The target is an HTH luxR-type domain-containing protein from Priestia: MDQTEKLLIGIENILSVASDLVQEMDRLKRVEEECQMLKEKLFLKQLTSSEQDVFALALDGYSITEMQDILFKEESTIKNQRRSILQKLNVSSMKEAIDFYKKTTQTSSRNFTNSHQEIFQKIVKTS

The starting binder is a 113-residue nanobody: DVQLVESGGGLVQPGGSLRLSCAASESLLRLHIMAWYRQGPGEQRELVAVILPFGSTHYADSVKGRFTISRDNAKNMVYLLMSNLRPEDTAVYYCNRVNSDPWGQGTQVTVSS

In silico complex, binder last:
Amino acid sequence: MDQTEKLLIGIENILSVASDLVQEMDRLKRVEEECQMLKEKLFLKQLTSSEQDVFALALDGYSITEMQDILFKEESTIKNQRRSILQKLNVSSMKEAIDFYKKTTQTSSRNFTNSHQEIFQKIVKTS
Amino acid sequence: DVQLVESGGGLVQPGGSLRLSCAASESLLRLHIMAWYRQGPGEQRELVAVILPFGSTHYADSVKGRFTISRDNAKNMVYLLMSNLRPEDTAVYYCNRVNSDPWGQGTQVTVSS
């Protein structure tokens, strides 16, 4: 077996390993997404469906006036649901509720996902 | 930037049905409040239906019971199923994230006998 043939076999082995790594990264991404969804469901279990809606809008920074328009609800209803959220989560403000949500549902996916995307981009670019 | 493309509009008789589609360029739809709006001739754009990240839906009174918003996060699609259509539903329909720019071209829905 000459050196050129040995080099080609080595390149084929590297490409095969790279392909396997991409497949495993895709699988891990799907698992991480499912884990994130489960953590969100566990957090939201404390809230009614209506309170979950108000919390979702608060998480995105919408004002009470905007929430009235989006949810088609009265201001007093929105304020009552915000108050109920704070009581159920045992926090003093919506900011604390949001911080608690982010801490409770935090995963390692941010660091892993960034690395996964970086490696994938390198492989796609070189192929 | 997310690109949103509306489709599925057309001419339909009163009482008919249409399904509008909204394609997004990435998976941002799962984390955002998505909505359908409409703008009739000479009118301001109005919110028609909204779907929240956790899956609940809300509707303007004028369409409640007749329209259904849904999403398919795997396909990055948002849908509006319109049933029992009326002439007053004639409008250009737009899909967007709530309070977001820019707007797409929209899709025309015309309900006429």
């Amino acid at each position: 077996m000459d050196q050129t043939e040995k080099l080609l076999i080595g390149i084929e082995n590297i490409l095969s390993v790279a392909s396997d790594l991409v497949q495993e990264m895709d699988r891990l991404k799907r698992v991480e997404e499912e884990c994130q969804m489960l953590k969100e469901k566990l957090f939201l279990k404390q809230l009614t469906s209506s309170e979950q809606d108000v919390f979702a809008l608060a998480l995105d920074g919408y004002s009470i006036t905007e929430m009235q328009d989006i949810l088609f609800k009265e201001e007093s209803t929105i304020k009552n649901q915000r108050r109920s959220i704070l009581q159920k989560l045992n926090v003093s403000s919506m900011k604390e509720a949001i911080d608690f949500y982010k801490k409770t549902t935090q995963t390692s996916s941010r660091n892993f996902t960034n690395s996964h995307q970086e490696i994938f981009q390198k492989i796609v670019k070189t192929s | 930037d997310v690109q949103l493309v509306e489709s599925g509009g057309g001419l339909v008789q009163p009482g008919g049905s249409l399904r509008l589609s909204c394609a997004a360029s990435e998976s941002l739809l799962r984390l955002h409040i998505m909505a359908w709006y409409r703008q009739g001739p000479g009118e301001q754009r109005e919110l028609v239906a909204v779907i929240l990240p956790f899956g609940s839906t809300h509707y303007a009174d004028s369409v409640k019971g007749r329209f259904t918003i849904s999403r398919d996060n795997a396909k990055n699609m948002v849908y509006l199923l319109m049933s029992n259509l009326r002439p007053e539903d004639t409008a250009v329909y737009y899909c967007n994230r709530v309070n977001s720019d820019p707007w797409g071209q929209g899709t025309q829905v015309t309900v006429s006998s």

The site combines a hydrophobic surface, including target Leu57, Tyr62, Ile70, Leu71 and Phe72, with the acidic target residues Glu40, Asp53 and Glu66. The nanobody meets it with all three CDR loops and part of its framework.

All structures and binding outcomes here are computed, not measured. Numbering is sequential along each chain rather than by an antibody scheme, and residues belong to the binder unless marked as the target's. Each step modifies the incumbent, the best design so far.

## Step 1: p.Phe54Pro

In CDR2, Phe54 rests against target Leu44, Gln52 and Ala56. Does the proline variant hold onto the target as well as before?

Prediction: Yes, about as well, and the starting design stays. Pro54 makes no lasting contact. Val50 gains target Phe72, but Arg30, Ile33 and Pro53 lose target Glu40, Leu57 and Ala56, respectively. The phenyl ring appears dispensable.

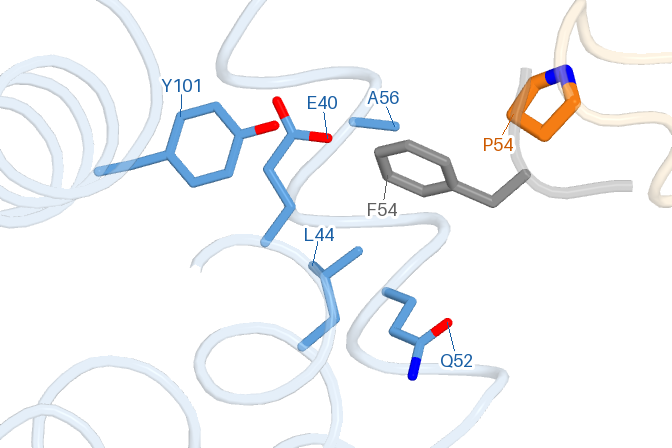
The p.Phe54Pro substitution, with the old side chain gray, the new one orange, and target Glu40, Leu44, Gln52 and Ala56 blue. Only one of the repeated predictions is pictured each time, with dashes for its possible hydrogen bonds; the description keeps to bonds found in a majority of the models.

## Step 2: p.Leu31Asn, p.Val50Leu, p.Phe54Trp

Leu31 in CDR1 grazes target Asp60, Val50 in CDR2 meets target Ile70, and Phe54 covers target Leu44, Gln52 and Ala56. Is this variant the better binder?

Prediction: No, it is predicted worse, with no reliable placement on the target. Enlarging two CDR2 side chains may crowd the interface, but no single substitution can be blamed.

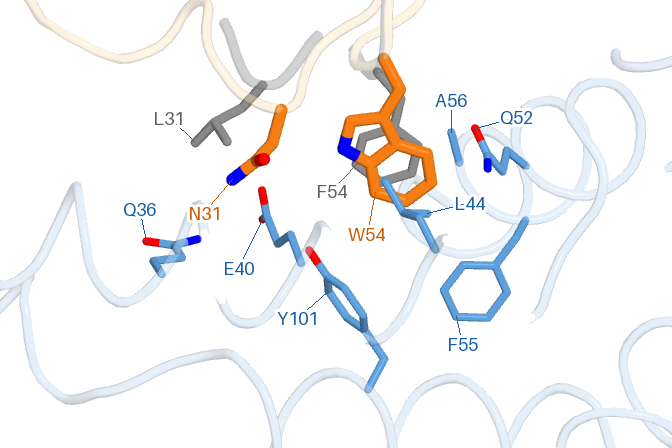
The p.Phe54Trp and p.Leu31Asn substitutions with target Glu40, Leu44, Gln52 and Ala56.

## Step 3: p.Leu52Val, p.Phe54Leu, p.Tyr59Leu

Within CDR2, Leu52 lies against target Asp53 and Leu71, Phe54 meets target Leu44, Gln52 and Ala56, and Tyr59 brushes target Phe72. How does this variant bind compared with the incumbent?

Prediction: It is expected to bind more weakly. Its pose is uncertain; shrinking three side chains together may leave the loop poorly supported.

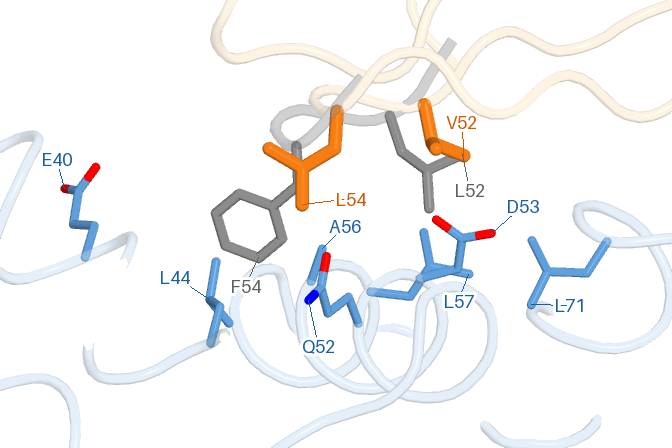
The p.Phe54Leu and p.Leu52Val substitutions with target Leu44, Gln52, Asp53, Ala56 and Leu71.

## Step 4: p.Phe54Leu

Only Phe54 changes, giving up the ring that touches target Leu44, Gln52 and Ala56. Does the leucine variant hold on as well?

Prediction: Yes, and even better in the model, so it becomes the incumbent. Leu54 has no steady partner, but the binder shifts and His32 hydrogen-bonds to target Asp60. Arg30 loses target Glu40, Pro53 loses target Ala56, and Val98 loses its backbone hydrogen bond to target Tyr62. Repositioning may help, though these contacts do not explain the gain.

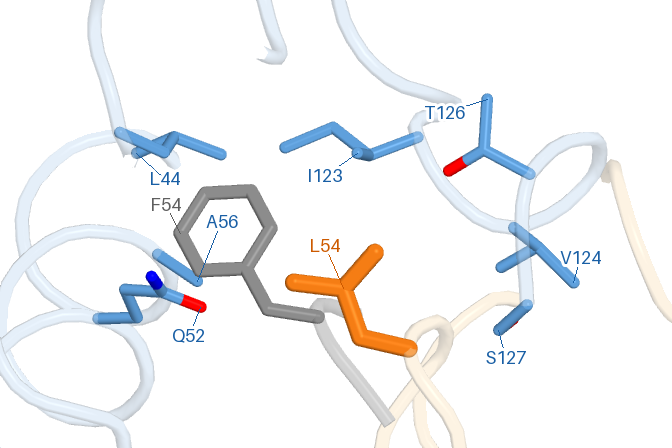
The p.Phe54Leu substitution with target Leu44, Gln52 and Ala56.

## Step 5: p.His58Asn

His58 in CDR2 hydrogen-bonds to target Asp53 and leans on target Leu71 and Phe72. Does asparagine make the better binder?

Prediction: No, it is predicted worse. Asn58 keeps both hydrophobic neighbours but loses the hydrogen bond, perhaps because the shorter side chain cannot reach the carboxylate in this pose.

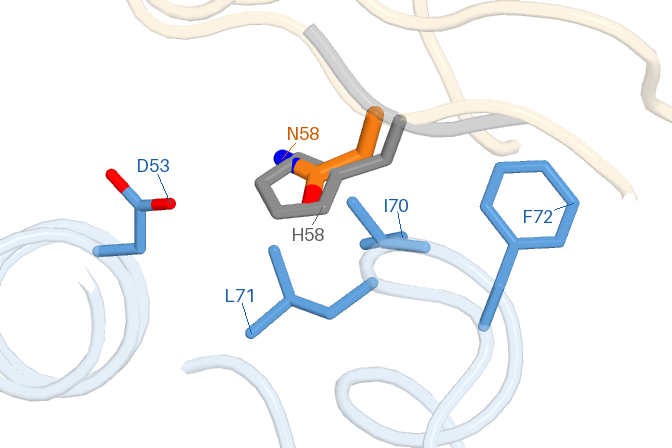
The p.His58Asn substitution with target Asp53, Ile70, Leu71 and Phe72.

## Step 6: p.Arg30Asp, p.Pro53Met, p.Ser56Arg

Arg30 in CDR1 now skims target Glu118. In CDR2, Pro53 has no steady partner and Ser56 hydrogen-bonds to target Asp53. How does this variant compare?

Prediction: Its computed binding is weaker. The pose moves, and Arg56 forms a salt bridge with target Asp53, hydrogen-bonds to target Gln52 and touches target Ser49. Asp30 and Met53 find no partners. The shift, or added negative charge facing an acidic site, may outweigh the new bonds.

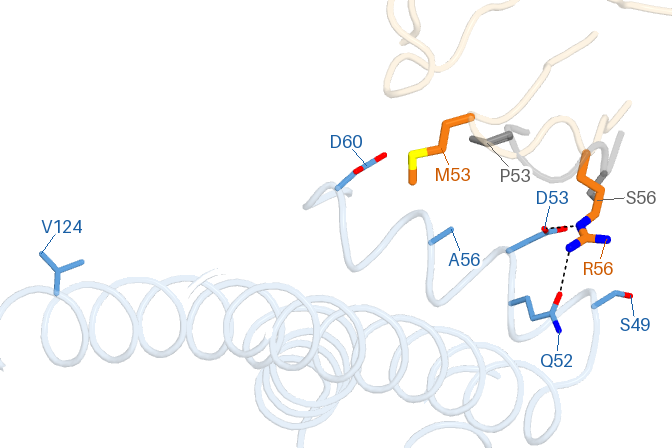
The p.Ser56Arg and p.Pro53Met substitutions with target Ser49, Gln52, Asp53 and Ala56.

## Step 7: p.Tyr59Leu

Tyr59 makes only glancing contact with target Phe72. Does the leucine variant hold on as well as the incumbent?

Prediction: No, it is expected to hold less well. Leu59 grazes the same residue, so the contacts offer no explanation. Tyrosine might support the nanobody's own structure.

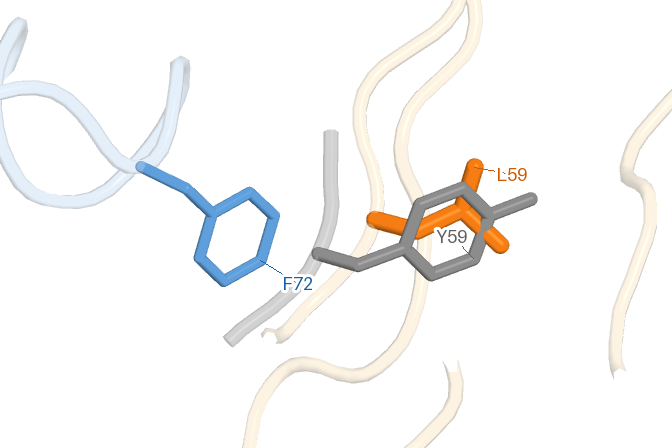
The p.Tyr59Leu substitution with target Phe72.

## Step 8: p.Ser56Leu

Ser56 forms a hydrogen bond with target Asp53. Is the leucine variant the better binder?

Prediction: No, it is predicted far worse, and no dependable pose emerges. Leucine has no hydroxyl and would put nonpolar bulk beside a carboxylate, which suggests that this position needs a hydrogen-bond donor.

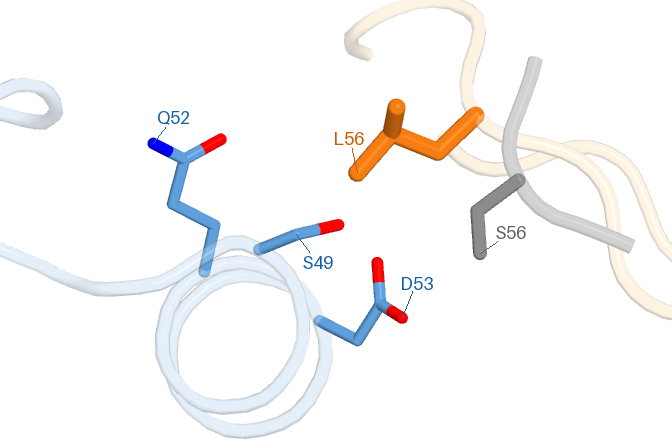
The p.Ser56Leu substitution with target Ser49, Gln52 and Asp53.

## Step 9: p.Arg30Asn, p.Tyr59Met, p.Asn99Glu

Arg30 skims target Glu118, Tyr59 brushes target Phe72, and Asn99 in CDR3 hydrogen-bonds to target Glu66. How does binding compare after these substitutions?

Prediction: It is modelled as weaker. In a shifted pose, Asn30 has no partner and Met59 still brushes target Phe72. Glu99 lies against target Tyr62, close to target Glu66. Repulsion between the glutamates is plausible, though not tested alone.

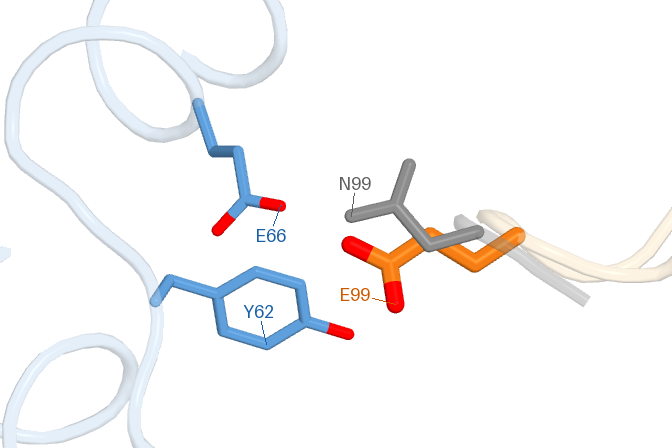
The p.Asn99Glu substitution with target Tyr62 and Glu66.

## Step 10: p.Leu52Phe

In the incumbent, Leu52 rests only on target Asp53. Does the phenylalanine variant keep as good a hold?

Prediction: Yes, its computed hold is better, and it becomes the incumbent. Phe52 reaches target Asp53, Leu57, Ile70 and Leu71. As the binder shifts, framework Leu47 gains target Ile70, while His32, Ile33 and Asn99 lose their contacts with target Asp60, Tyr62 and Glu66, respectively. The larger ring probably fills the hydrophobic patch well enough to repay those losses.

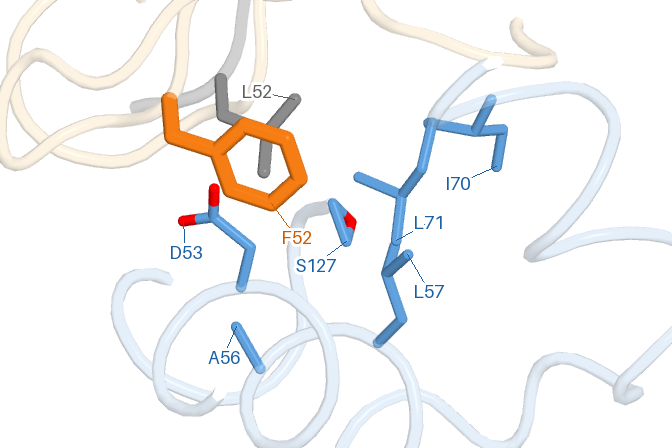
The p.Leu52Phe substitution with target Asp53, Leu57, Ile70 and Leu71.

## Step 11: p.His58Asn

With Phe52 present, His58 still bonds to target Asp53 and touches target Leu71 and Phe72. Is asparagine better here?

Prediction: No, it is predicted comparable, and histidine stays. Unlike in step 5, Asn58 keeps the hydrogen bond as well as the packing, which likely explains why it is now tolerated.

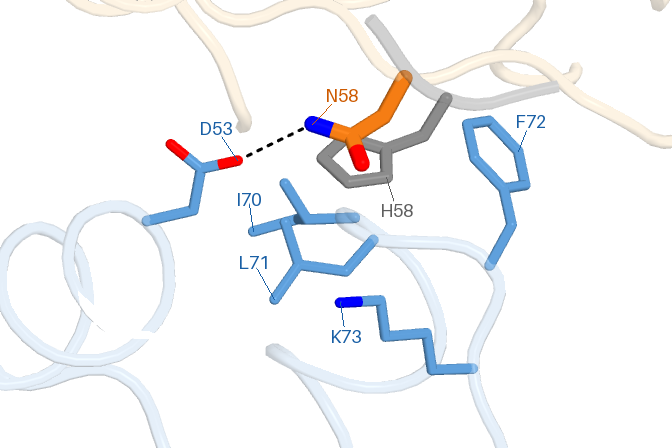
The p.His58Asn substitution with target Asp53, Leu71, Phe72 and Lys73.

## Step 12: p.Leu31Ile, p.Phe52Val, p.Val98Ile

Leu31 has no steady contact, Phe52 spans target Asp53, Leu57, Ile70 and Leu71, and Val98 in CDR3 meets target Ile70. How does this variant compare?

Prediction: It is expected to bind far more weakly and cannot be placed reliably. Valine probably cannot fill the ring's space, although the other substitutions may contribute.

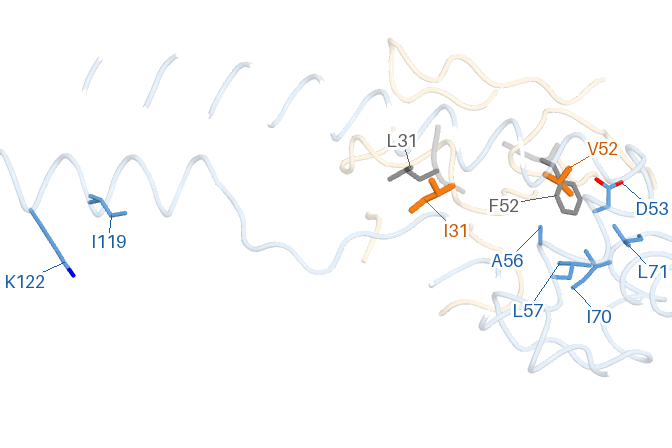
The p.Phe52Val and p.Leu31Ile substitutions with target Asp53, Leu57, Ile70 and Leu71.

## Step 13: p.Leu29Ile, p.Pro53Lys, p.Asn99Arg

Neither Leu29 in CDR1 nor Pro53 has a steady target partner, while Asn99 lies against target Tyr62. Does this variant hold on as well?

Prediction: Yes, it is predicted to hold better, and all three substitutions carry forward. Lys53 forms a salt bridge with target Glu40. Arg99 keeps target Tyr62 and hydrogen-bonds to the backbone of target Asp60, while Ile29 makes no lasting contact. Long, positive side chains plausibly suit this acidic surface, but the gain belongs to the set.

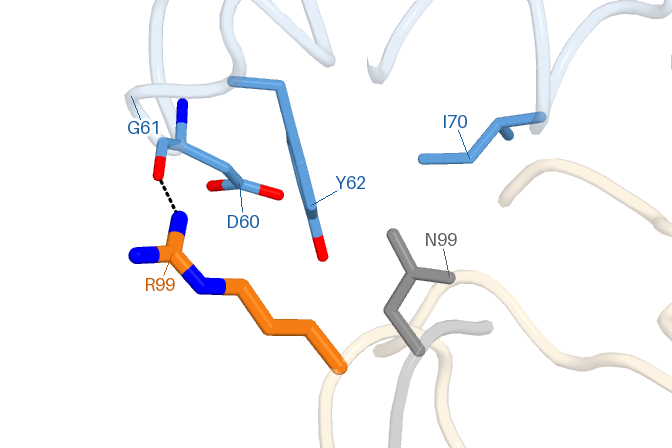
The p.Asn99Arg substitution with target Asp60, Gly61, Tyr62 and Ile70.

## Step 14: p.Arg30His, p.His58Gln, p.Arg99Tyr

Arg30 now forms a salt bridge with target Glu33. His58 engages target Asp53, Leu71 and Phe72, and Arg99 meets target Asp60 and Tyr62. Is this variant the better binder?

Prediction: No, it is predicted worse. His30 loses the bridge, while Gln58 preserves histidine's contacts. Tyr99 lies against target Tyr62, Glu66 and Ile70, hydrogen-bonding to target Asp69 instead of target Asp60. Removing two positive charges may cost more than the added packing returns.

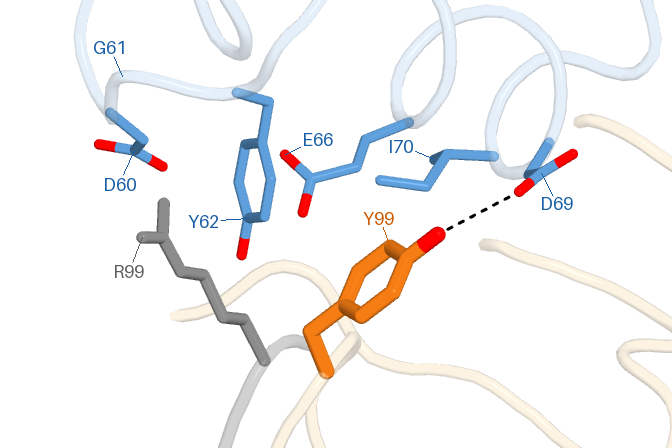
The p.Arg99Tyr substitution with target Asp60, Tyr62, Glu66, Asp69 and Ile70.

## Step 15: p.Ile33His, p.Phe52Ser, p.His58Ile

Ile33 in CDR1 grazes target Leu57 and Asp60. Phe52 covers target Asp53, Ala56, Leu57 and Leu71, and His58 engages target Asp53, Leu71 and Phe72. How does this variant compare?

Prediction: Its computed binding is far weaker, with no trustworthy pose. Losing both the ring at 52 and the donor at 58 probably undermines the core of the interface, though the effects cannot be separated.

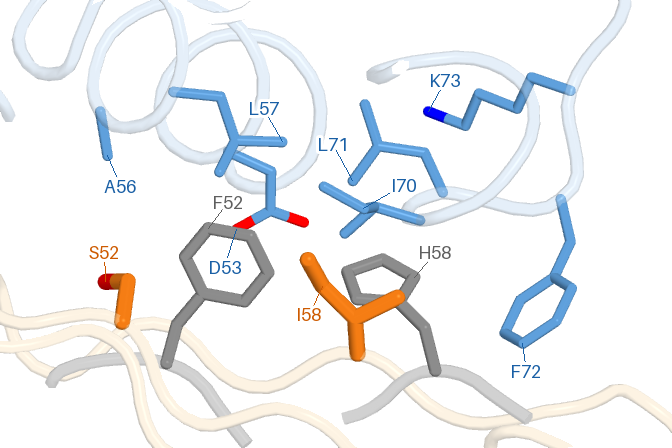
The p.His58Ile and p.Phe52Ser substitutions with target Asp53, Leu57, Leu71 and Phe72.

## Step 16: p.Leu31Ala

Leu31 now rests against target Glu33. Does the alanine variant hold on as well?

Prediction: No, its modelled hold is weaker. Ala31 makes no steady contact, probably because a methyl group is too short to reach the glutamate's side chain.

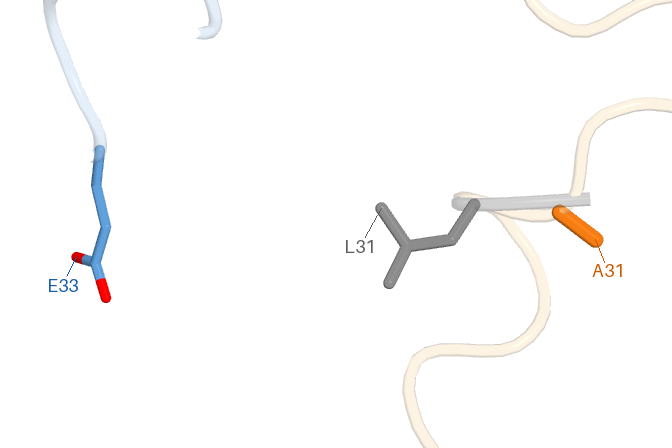
The p.Leu31Ala substitution with target Glu33.

## Step 17: p.His58Tyr, p.Tyr59Gln, p.Arg99Val

His58 engages target Asp53, Leu71 and Phe72, Tyr59 brushes target Phe72, and Arg99 meets target Asp60 and Tyr62. Is this variant the better binder?

Prediction: No, it is predicted far worse. Tyr58 and Gln59 retain the old contacts. Val99 keeps target Tyr62 but loses the bond to the backbone of target Asp60. That loss and the missing charge may matter, yet the contacts hardly account for so large a drop.

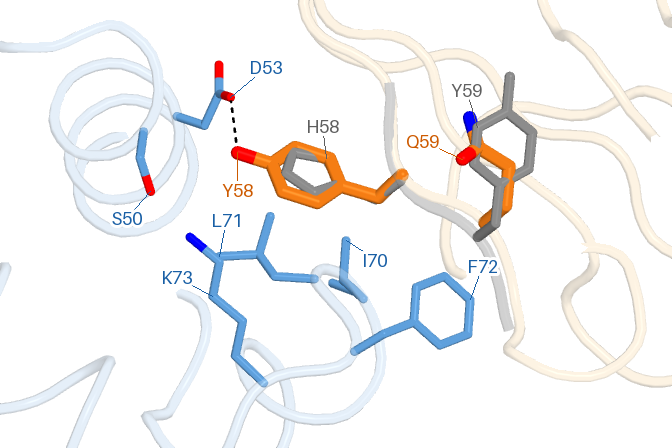
The p.His58Tyr and p.Tyr59Gln substitutions with target Asp53, Leu71 and Phe72.

## Step 18: p.His58Asn

With Lys53 and Arg99 present, His58 still bonds to target Asp53 and touches target Leu71 and Phe72. How does the asparagine variant compare?

Prediction: It is expected to bind much like the incumbent, which stays. Asn58 preserves these contacts, and Ser56 adds a hydrogen bond to target Ser49. Tolerance again seems to follow retention of the bond to target Asp53.

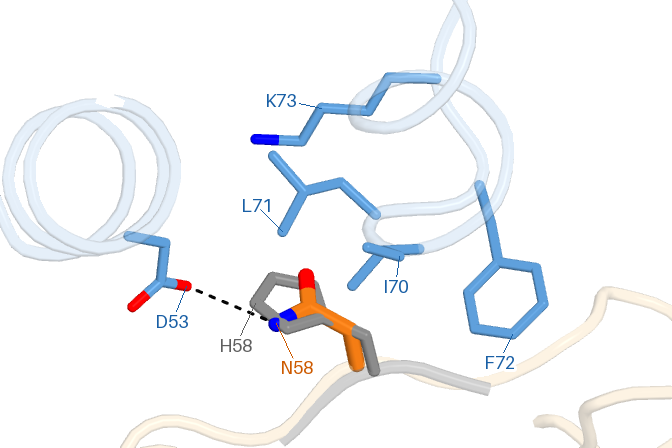
The p.His58Asn substitution with target Asp53, Ile70, Leu71 and Phe72.

## Step 19: p.Lys53His

Lys53 forms a salt bridge with target Glu40. Does the histidine variant hold on as well?

Prediction: No, it is computed to hold less well. His53, shorter and mostly neutral, only grazes target Glu40. This single substitution suggests that the salt bridge contributes.

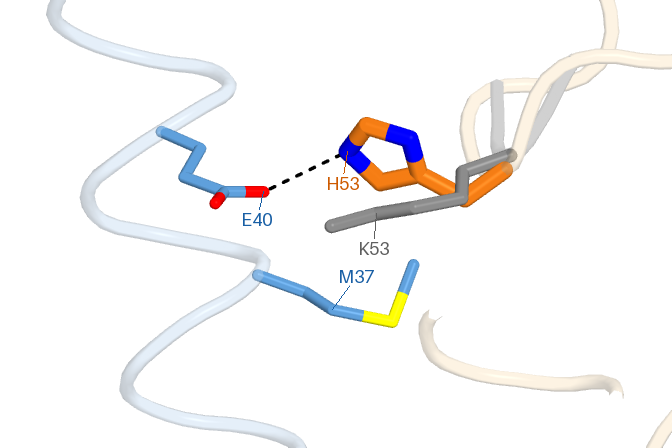
The p.Lys53His substitution with target Met37 and Glu40.

## What the predictions favor

The best design overall comes from step 13: DVQLVESGGGLVQPGGSLRLSCAASESLIRLHIMAWYRQGPGEQRELVAVIFKLGSTHYADSVKGRFTISRDNAKNMVYLLMSNLRPEDTAVYYCNRVRSDPWGQGTQVTVSS

It carries p.Leu29Ile, p.Leu52Phe, p.Pro53Lys, p.Phe54Leu and p.Asn99Arg. It is predicted to bind far better than the starting design, with moderate confidence in the modelled interface.

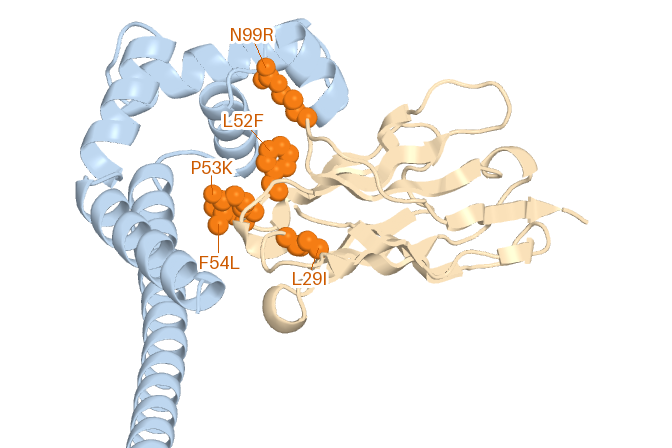
The final complex, with the target pale blue, the binder pale orange and the substituted side chains as orange spheres.

The predictions favor an interface centred on CDR2. Position 52 prefers a large hydrophobic ring against target Leu57 and Leu71. Positions 56 and 58 call for hydrogen-bond donors to target Asp53: serine at 56, and histidine at 58, or asparagine where the pose preserves the bond. Leu47, Val50, Ala60 and Val98 supply nonpolar contact across target Tyr62, Ile70 and Phe72.

Around this core, long positive side chains appear to suit the target. Lys53, paired with target Glu40, has the most direct support. Arg30 near target Glu33 and Arg99 near target Asp60 fit the pattern but change only alongside other substitutions. Leucine is favored at 31 and 54 and tyrosine at 59, although contacts explain neither of the last two.

The predictions argue against shrinking positions 31 or 52, placing nonpolar side chains at 56 or 58, and bringing negative charge toward the target's acidic rim.